# Substitutions in a minibinder against SAM hydroxide adenosyltransferase

The binder covers a largely hydrophobic surface of beta strands, edged by loops and a short helix, on SAM hydroxide adenosyltransferase from an unclassified Mesotoga. The target sequence may represent a single domain.

Target: MLAGIVGAVARIDKYGNVHTNIPMEAVVYAAIEAGDLVYVTMGTTTIMVPFVTTYGDVDRGQPLARYSDAHVLLAINYGNFAKTYGLEVGSPVYMGLVEKGAYKDELEIRHLVRRRKGRLRER

Starting binder, 69 residues: APSVMRDLGSLSREELRRLFSRYYREAQRDARELARAAGESPEALRRAESNPEAEEAFFESMLRVVRSQ

Computed backbone of the complex, before any changes:
């Protein structure tokens, strides 16, 4: 069953992250969760990004989607999403599920690595 | 109400157009209201206004994605 969400850019922060008006309730209803791969369509450009929990869940320079303040945030880890894709307040955004769990194993590995590094630094 | 479109693969182009047009307009209106509440300048709000050509291009891009699945 194919589902998708139409939203728009509500705010661009000082880092160029895109805060959309796509609420968590819509994402849950579309059966999208962390570890999934999603399409993001912006104007005539479409990219595939993982839905994740923090910026470090992708490599430097890679785009991602995550929650911020109960809405979808679009970002580039160590980058400017809005500038890269030419977005401004009011720009329309479509987000649709590509593949359930396509990034799940990668996400788990990254979380394990962060926990081990955190323990070492505590010394 | 979330702007979620379901069963996209089963919709005709005409049905998808109707659903898209409603949610596109709702999304634009909602984003403009949030931006206004956040104190965005009148210039930024004017730049965010939709036009028919931009709406059509966005619909065609979305349709390509939906049909590729």
């Amino acid at each position: 069953m194919l589902a998708g969400i139409v939203g728009a850019v509500a705010r661009i922060d000082k880092y160029g992250n895109v805060h959309t008006n796509i609420p968590m309730e819509a994402v849950v209803y579309a059966a999208i969760e962390a570890g999934d791969l999603v399409y993001v369509t912006m104007g005539t450009t479409t990219i595939m990004v993982p839905f994740v929990t923090t910026y470090g869940d992708v490599d430097r320079g890679q785009p991602l989607a995550r929650y911020s303040d109960a809405h979808v945030l679009l970002a580039i880890n160590y980058g400017n999403f809005a500038k890269t894709y030419g977005l401004e307040v009011g720009s329309p955004v479509y987000m649709g599920l590509v593949e359930k769990g396509a990034y799940k194993d990668e996400l788990e590995i990254r979380h394990l690595v962060r926990r081990r590094k955190g323990r070492l630094r505590e010394r | 109400a979330p702007s979620v479109m379901r069963d996209l693969g089963s919709l005709s182009r005409e049905e998808l157009r109707r659903l898209f047009s409603r949610y596109y307009r709702e999304a634009q209106r909602d984003a403009r209201e949030l931006a206004r509440a956040a104190g965005e300048s009148p210039e930024a709000l004017r730049r965010a206004e939709s036009n028919p050509e931009a709406e059509e291009a966005f619909f065609e891009s979305m349709l390509r994605v939906v049909r590729s699945q």

A short binder strand pairs with the target's backbone at Leu2 and Gly4. The binder's first helix crosses target Val6, Gly7 and Asn21, its second reaches Glu88, and its third lies over Thr41, Pro92 and Tyr94. All structures are models, and every effect on binding is calculated, not measured. Each design substitutes residues in the current lead, the best binder so far, and is compared with it.

## Alanine 27 to serine

With alanine 27 changed to serine, predicted binding is essentially unchanged. Binder Ala27, in the first helix, rests against target Val6 and Gly7 and hydrogen-bonds through its backbone to Asn21. Serine keeps all this and adds hydrogen bonds to Asn21 and the Ala8 backbone, which may only repay the cost of burying a hydroxyl. The starting design remains the lead.

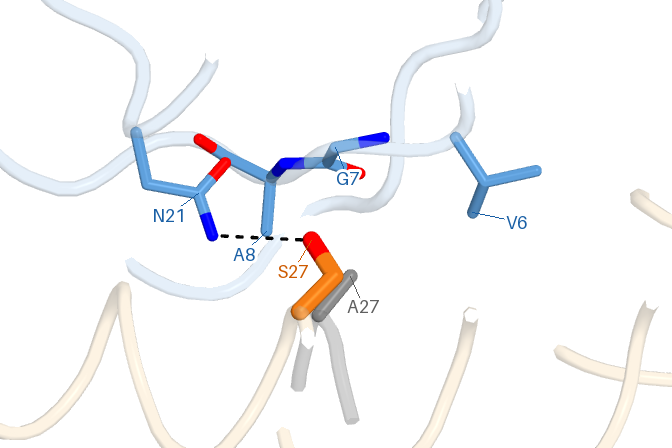
Binder alanine 27 (gray) to serine (orange), with target Val6, Gly7, Ala8 and Asn21 in blue. The close-ups each come from a single predicted structure, whose polar contacts are dashed; the discussion ignores those that don't recur across predictions.

## Proline 2 to valine

Proline 2 to valine brings a large predicted loss. Binder Pro2, in the N-terminal loop, has no steady target contact, yet the variant cannot be placed with confidence. The contacts offer no explanation, though proline may restrain the backbone leading into the strand.

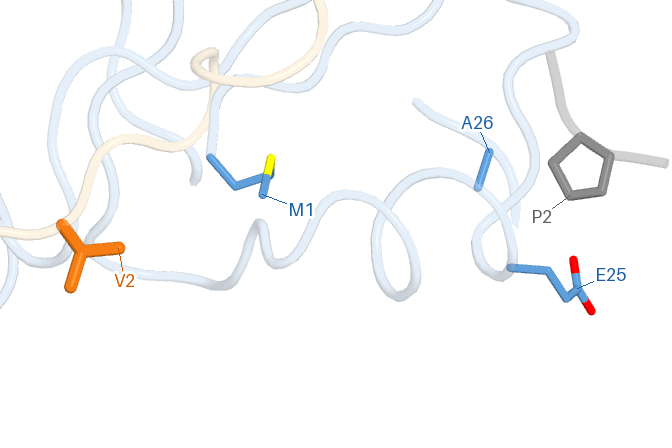
Proline 2 to valine, laid onto the earlier pose, near target Met1, Glu25 and Ala26.

## Leucine 8 to lysine and phenylalanine 58 to leucine

Combining leucine 8 to lysine with phenylalanine 58 to leucine ranks far lower. Binder Leu8 pairs its backbone with target Leu2 and lies against Leu2 and Ala3. Phe58, in the binder's third helix, covers target Thr41, Gly43, Pro92, Val93 and Tyr94. No reliable pose emerges, and this design alone cannot separate the substitutions.

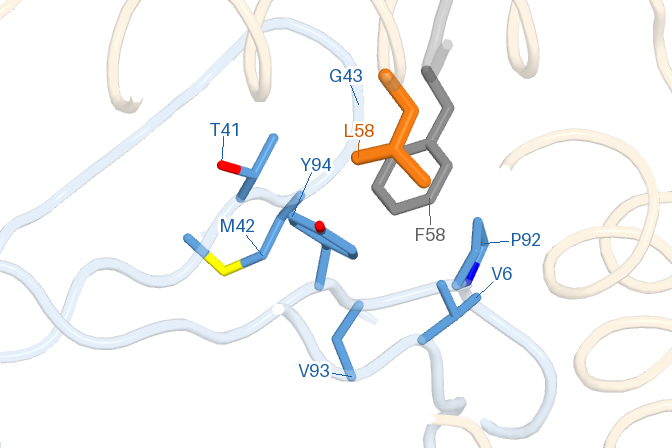
Phenylalanine 58 to leucine, with target Thr41, Gly43, Pro92, Val93 and Tyr94.

## Valine 66 to leucine

The calculation strongly disfavors valine 66 to leucine. Binder Val66, late in the third helix, only grazes target Leu2 and Tyr94, and the leucine variant has no dependable placement. A longer side chain might crowd the interface or the binder's own fold, but such light contacts cannot settle that.

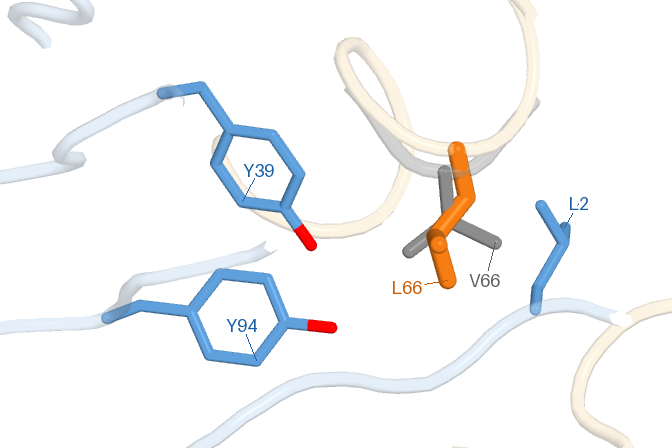
Valine 66 to leucine, near target Leu2, Tyr39 and Tyr94.

## Phenylalanine 58 to aspartate

Phenylalanine 58 to aspartate comes out far behind in the prediction, leaving the pose uncertain. The binder's ring covers a mostly nonpolar patch around target Pro92, Val93 and Tyr94, where a carboxylate would probably lose water without finding a countercharge.

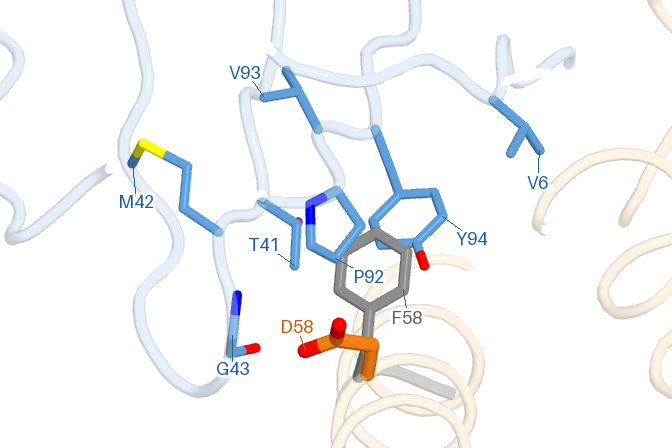
Phenylalanine 58 to aspartate, with target Thr41, Gly43, Pro92, Val93 and Tyr94.

## Phenylalanine 58 to leucine

Phenylalanine 58 to leucine, on its own, improves predicted binding and becomes the current lead. Leucine retains target Thr41, Pro92, Val93 and Tyr94 but gives up Gly43. Binder Phe20 now reaches target Val6, while binder Arg6 and Asp30 lose hydrogen bonds to target Tyr29 and Asn21, and binder Ser61 leaves target Thr44.

A smaller hydrophobic group may let the helices settle more comfortably. The result also implicates Lys8 in the earlier paired loss, alone or together with Leu58.

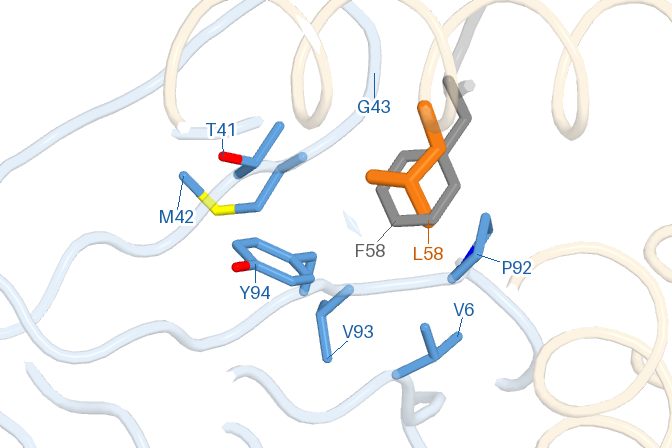
Phenylalanine 58 to leucine, with target Val6, Thr41, Gly43, Pro92, Val93 and Tyr94.

## Leucine 58 to asparagine

Predicted binding is sharply reduced by leucine 58 to asparagine, and no trustworthy pose remains. Asparagine is close to leucine in size but would bring a polar amide to target Pro92, Val93 and Tyr94. Taken with aspartate, this suggests that the patch needs a hydrophobic partner.

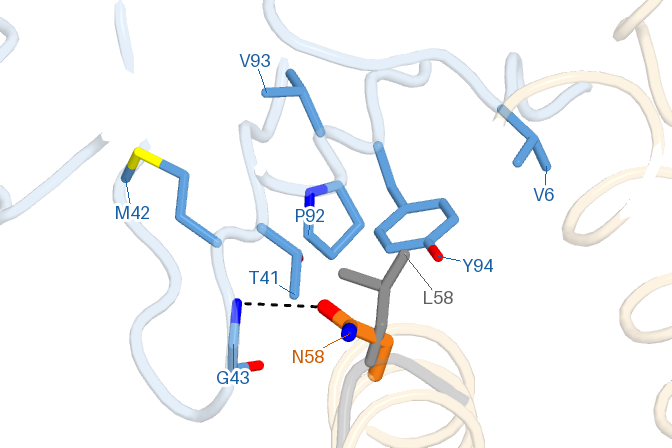
Leucine 58 to asparagine, with target Thr41, Pro92, Val93 and Tyr94.

## Valine 4 to tyrosine and leucine 8 to valine

Valine 4 to tyrosine together with leucine 8 to valine gives a large predicted loss. Binder Val4, on the strand, nestles among target Ile5, Ala26, Tyr29 and Ala30, whereas tyrosine trades Ala26 for Gly4. Binder Val8 only brushes target Met1 and Leu2, and both it and Asp7 lack the former backbone bonds to Leu2.

Binder Met5 also leaves target Tyr94 and binder Gln69 loses its bond to target Leu97, although binder Ala31 gains target Ala10. The strand pairing appears to fray, and either substitution could be responsible.

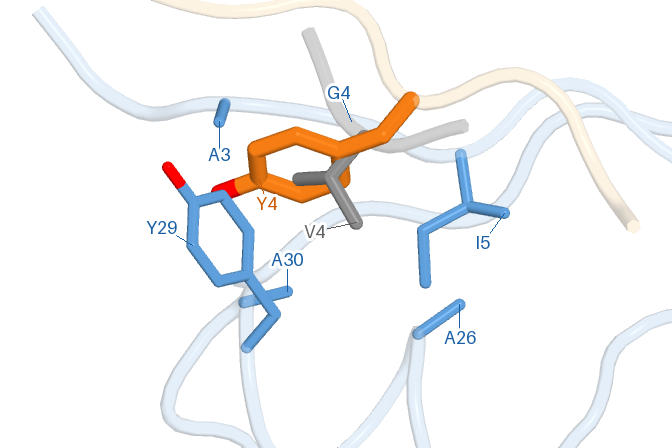
Valine 4 to tyrosine, with target Gly4, Ile5, Ala26, Tyr29 and Ala30.

## Alanine 27 to serine and glutamate 49 to glutamine

The design with alanine 27 to serine and glutamate 49 to glutamine ranks much lower. Binder Ala27 lies against target Val6 and Gly7, while the binder's loop residue Glu49 makes no lasting target contact. With the variant's placement unresolved, the contacts cannot say which change matters.

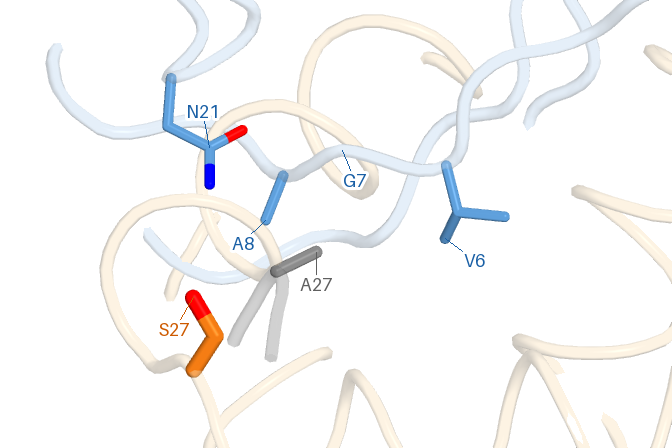
Alanine 27 to serine, laid onto the earlier pose, with target Val6, Gly7, Ala8 and Asn21.

## Aspartate 7 to valine

Aspartate 7 to valine is heavily disfavored by the calculation. Just past the binder's strand, valine keeps the backbone bond to target Leu2, but its packing shifts from Met1 to Leu2. Binder Leu8 loses its bond and packing with target Leu2, and binder Val4 leaves target Ile5. A new contact between binder Ala48 and target Val89 does not compensate. The branched side chain may distort the loop.

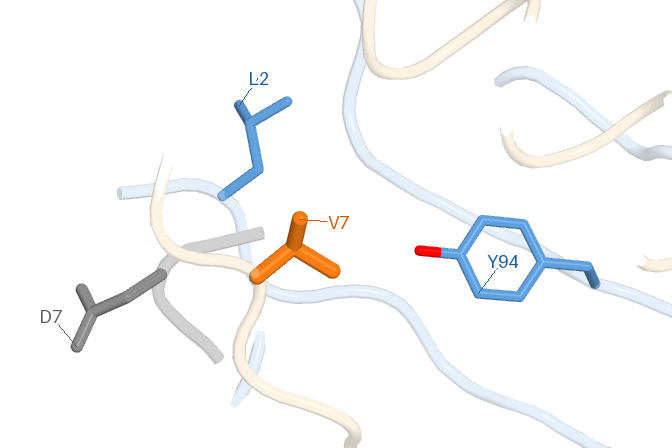
Aspartate 7 to valine, with the old binder laid onto the new pose, near target Leu2 and Tyr94.

## Alanine 27 to serine

Alanine 27 to serine, alone in the Leu58 lead, greatly reduces predicted binding and yields no credible pose. Serine therefore suffices for a loss like the one seen with Gln49. Since the starting design tolerates it, the fit against target Val6 and Gly7 may have shifted with Leu58, leaving less room for a hydroxyl.

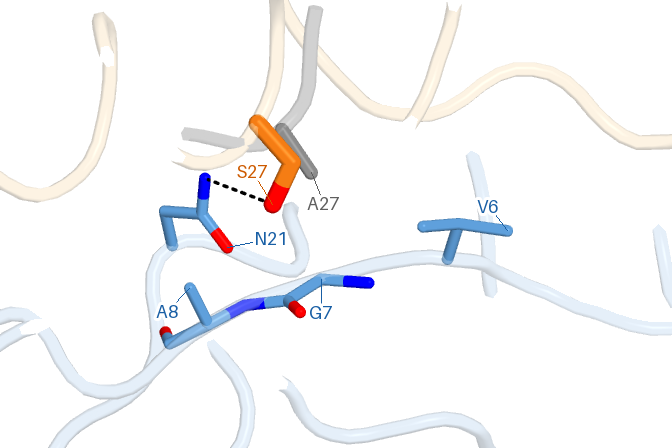
Alanine 27 to serine, with target Val6, Gly7, Ala8 and Asn21.

## Methionine 5 to leucine and glutamine 28 to isoleucine

Methionine 5 to leucine with glutamine 28 to isoleucine comes out ahead in the prediction, and both are carried forward. Binder Leu5 keeps the strand's backbone bond to target Gly4 but loses methionine's contacts with Val6 and Tyr94. In the binder's first helix, Ile28 gives up glutamine's bond to the target Gly90 backbone and lightly meets Ala8, Gly90 and Pro92.

Binder Ala31 gains target Ala10, and binder Ala48 gains target Val89. The benefit may come from how the helices sit, but neither substitution can be credited separately.

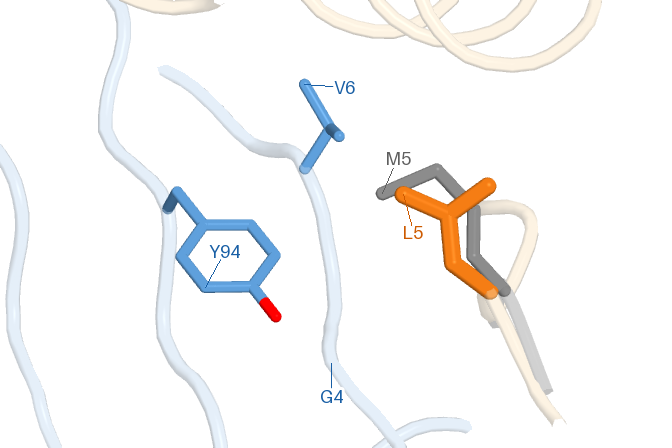
Methionine 5 to leucine, with target Gly4, Val6 and Tyr94.

## Leucine 58 to phenylalanine

Returning leucine 58 to phenylalanine ranks far lower. The ring adds target Gly43 and Tyr94 to the Thr41, Pro92 and Val93 that leucine touches in this lead. However, binder Phe20 and Tyr23 both leave target Val6, and binder Ala48 leaves target Val89. The extra bulk plausibly props the other helices away, so more local contact comes at a cost elsewhere.

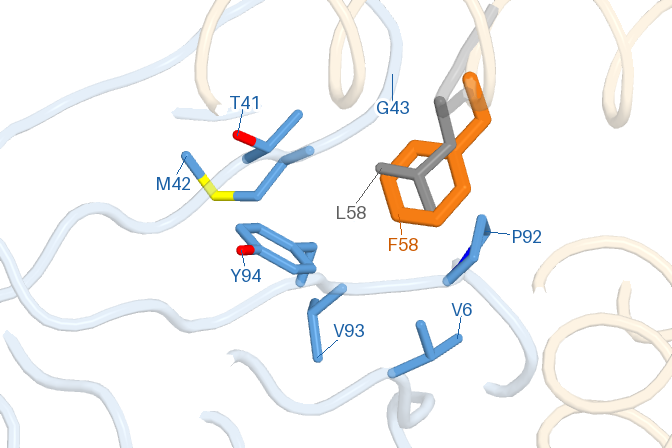
Leucine 58 to phenylalanine, with target Val6, Thr41, Gly43, Pro92, Val93 and Tyr94.

## Leucine 8 to proline

Leucine 8 to proline gives a predicted gain and becomes the current lead. The binder loses leucine's backbone bond to target Leu2 and its snug contact with Leu2 and Ala3, and proline only skims Leu2 and Tyr94. Binder Ile28 settles onto target Gly90, while binder Ala27 loses its bond to target Asn21. These contacts hardly explain the gain, but proline may stiffen the loop in a suitable shape.

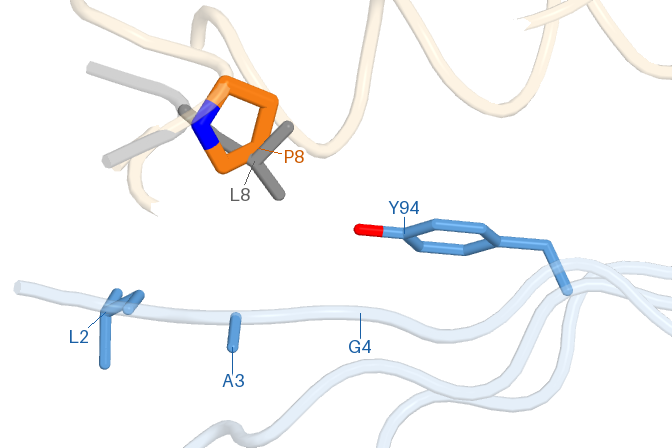
Leucine 8 to proline, with target Leu2, Ala3, Gly4 and Tyr94.

## Alanine 27 to serine and alanine 57 to arginine

Pairing alanine 27 to serine with alanine 57 to arginine falls far behind in the prediction, with no secure pose. Binder Ala27 meets target Val6 and Gly7, and Ala57, in the binder's third helix, meets target Gly43. Both are close approaches where a larger, more polar group could be awkward.

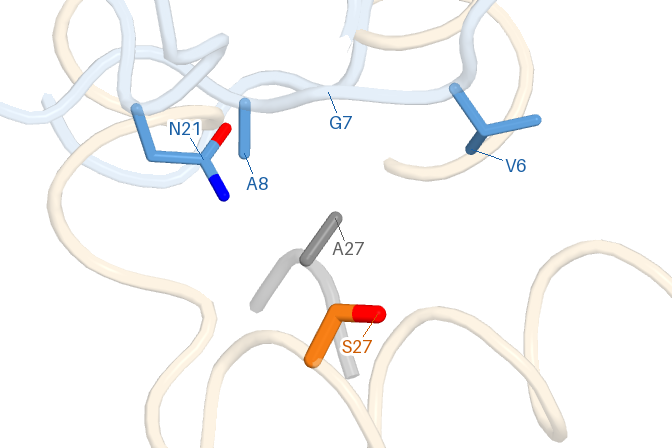
Alanine 27 to serine, laid onto the earlier pose, with target Val6, Gly7, Ala8 and Asn21.

## Alanine 48 to tryptophan and glutamine 69 to glycine

Predicted binding is reduced by alanine 48 to tryptophan with glutamine 69 to glycine. In the binder's second helix, tryptophan replaces alanine's packing against target Val89 with a bond to its backbone, and spreads over Gly90, Ser91 and Pro92. At the binder's C-terminus, glycine loses target Tyr39 and the bond to the Leu97 backbone, and scarcely reaches Leu2.

Binder Ala27 regains its bond to target Asn21, and binder Ile28 moves from target Gly90 to Pro92. Binder Ser3 and Asp30 lose a backbone bond to target Val6 and packing against Asn21, respectively. The loss could reflect either the added bulk or the missing terminal anchor.

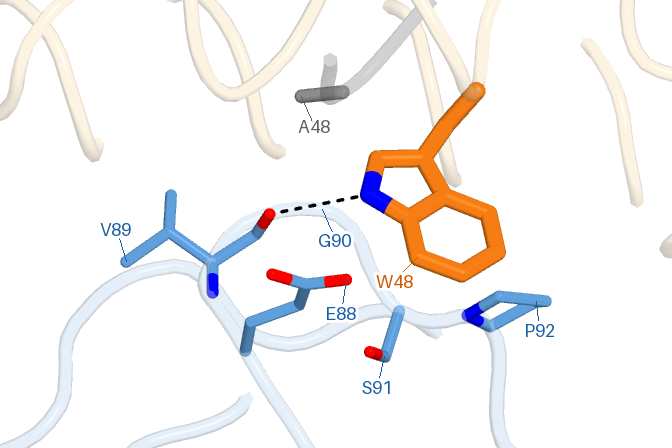
Alanine 48 to tryptophan, with the old binder laid onto the new pose, near target Val89, Gly90, Ser91 and Pro92.

## Alanine 27 to serine

In the Pro8 lead, alanine 27 to serine again produces a large predicted loss, and the complex cannot be modelled confidently. The binder's methyl group seems better suited to target Val6 and Gly7 in this setting. Because serine alone is enough, the earlier pairing says little about Arg57.

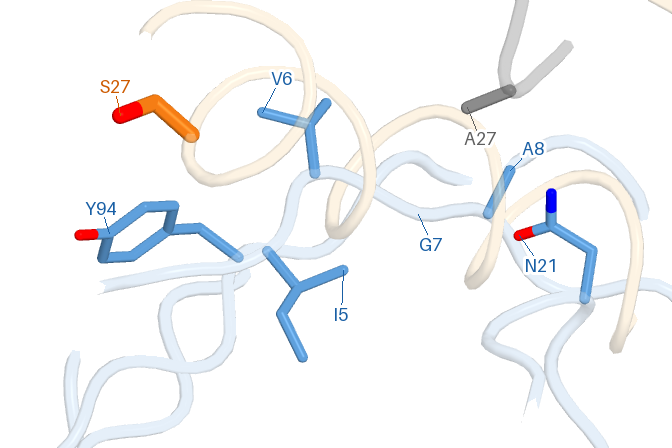
Alanine 27 to serine, laid onto the earlier pose, with target Val6, Gly7, Ala8 and Asn21.

## The final design

The best design carries methionine 5 to leucine, leucine 8 to proline, glutamine 28 to isoleucine and phenylalanine 58 to leucine. It ranks far higher than the start, and its predicted interface is confident.

Final binder: APSVLRDPGSLSREELRRLFSRYYREAIRDARELARAAGESPEALRRAESNPEAEEALFESMLRVVRSQ

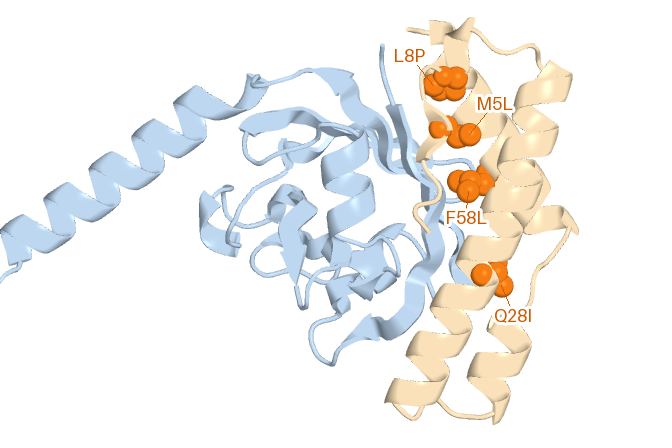
The final complex, with the target pale blue, the binder pale orange and the side chains that differ from the start as orange spheres.

## What this target wants from a binder

The predictions favor backbone pairing along the target's edge, with binder Ser3, Leu5 and Asp7 bonded to target Val6, Gly4 and Leu2. Binder Val4 sits against the target's helix, and proline is preferred at binder positions 2 and 8, perhaps for backbone shape.

Across the sheet, they favor a medium hydrophobic side chain at binder position 58, with leucine covering target Thr41, Pro92, Val93 and Tyr94, and a small nonpolar alanine at binder position 27. In the final model, the binder's aromatic Phe20 and Tyr23 cover target Val6, and Ile28, introduced together with Leu5, meets target Gly90. At the rim, binder Arg47 forms a salt bridge with target Glu88, and binder Gln69 bonds to the target Leu97 backbone, though neither is tested alone.

The calculations argue against polar or charged residues at binder position 58, and against phenylalanine there in place of leucine. They also disfavor valine at 2 or 7, leucine at 66, and serine at 27 in the leads carrying Leu58. Overall, the predictions favor compact side chains that let the strand and helices seat together, even at the price of an individual contact or hydrogen bond.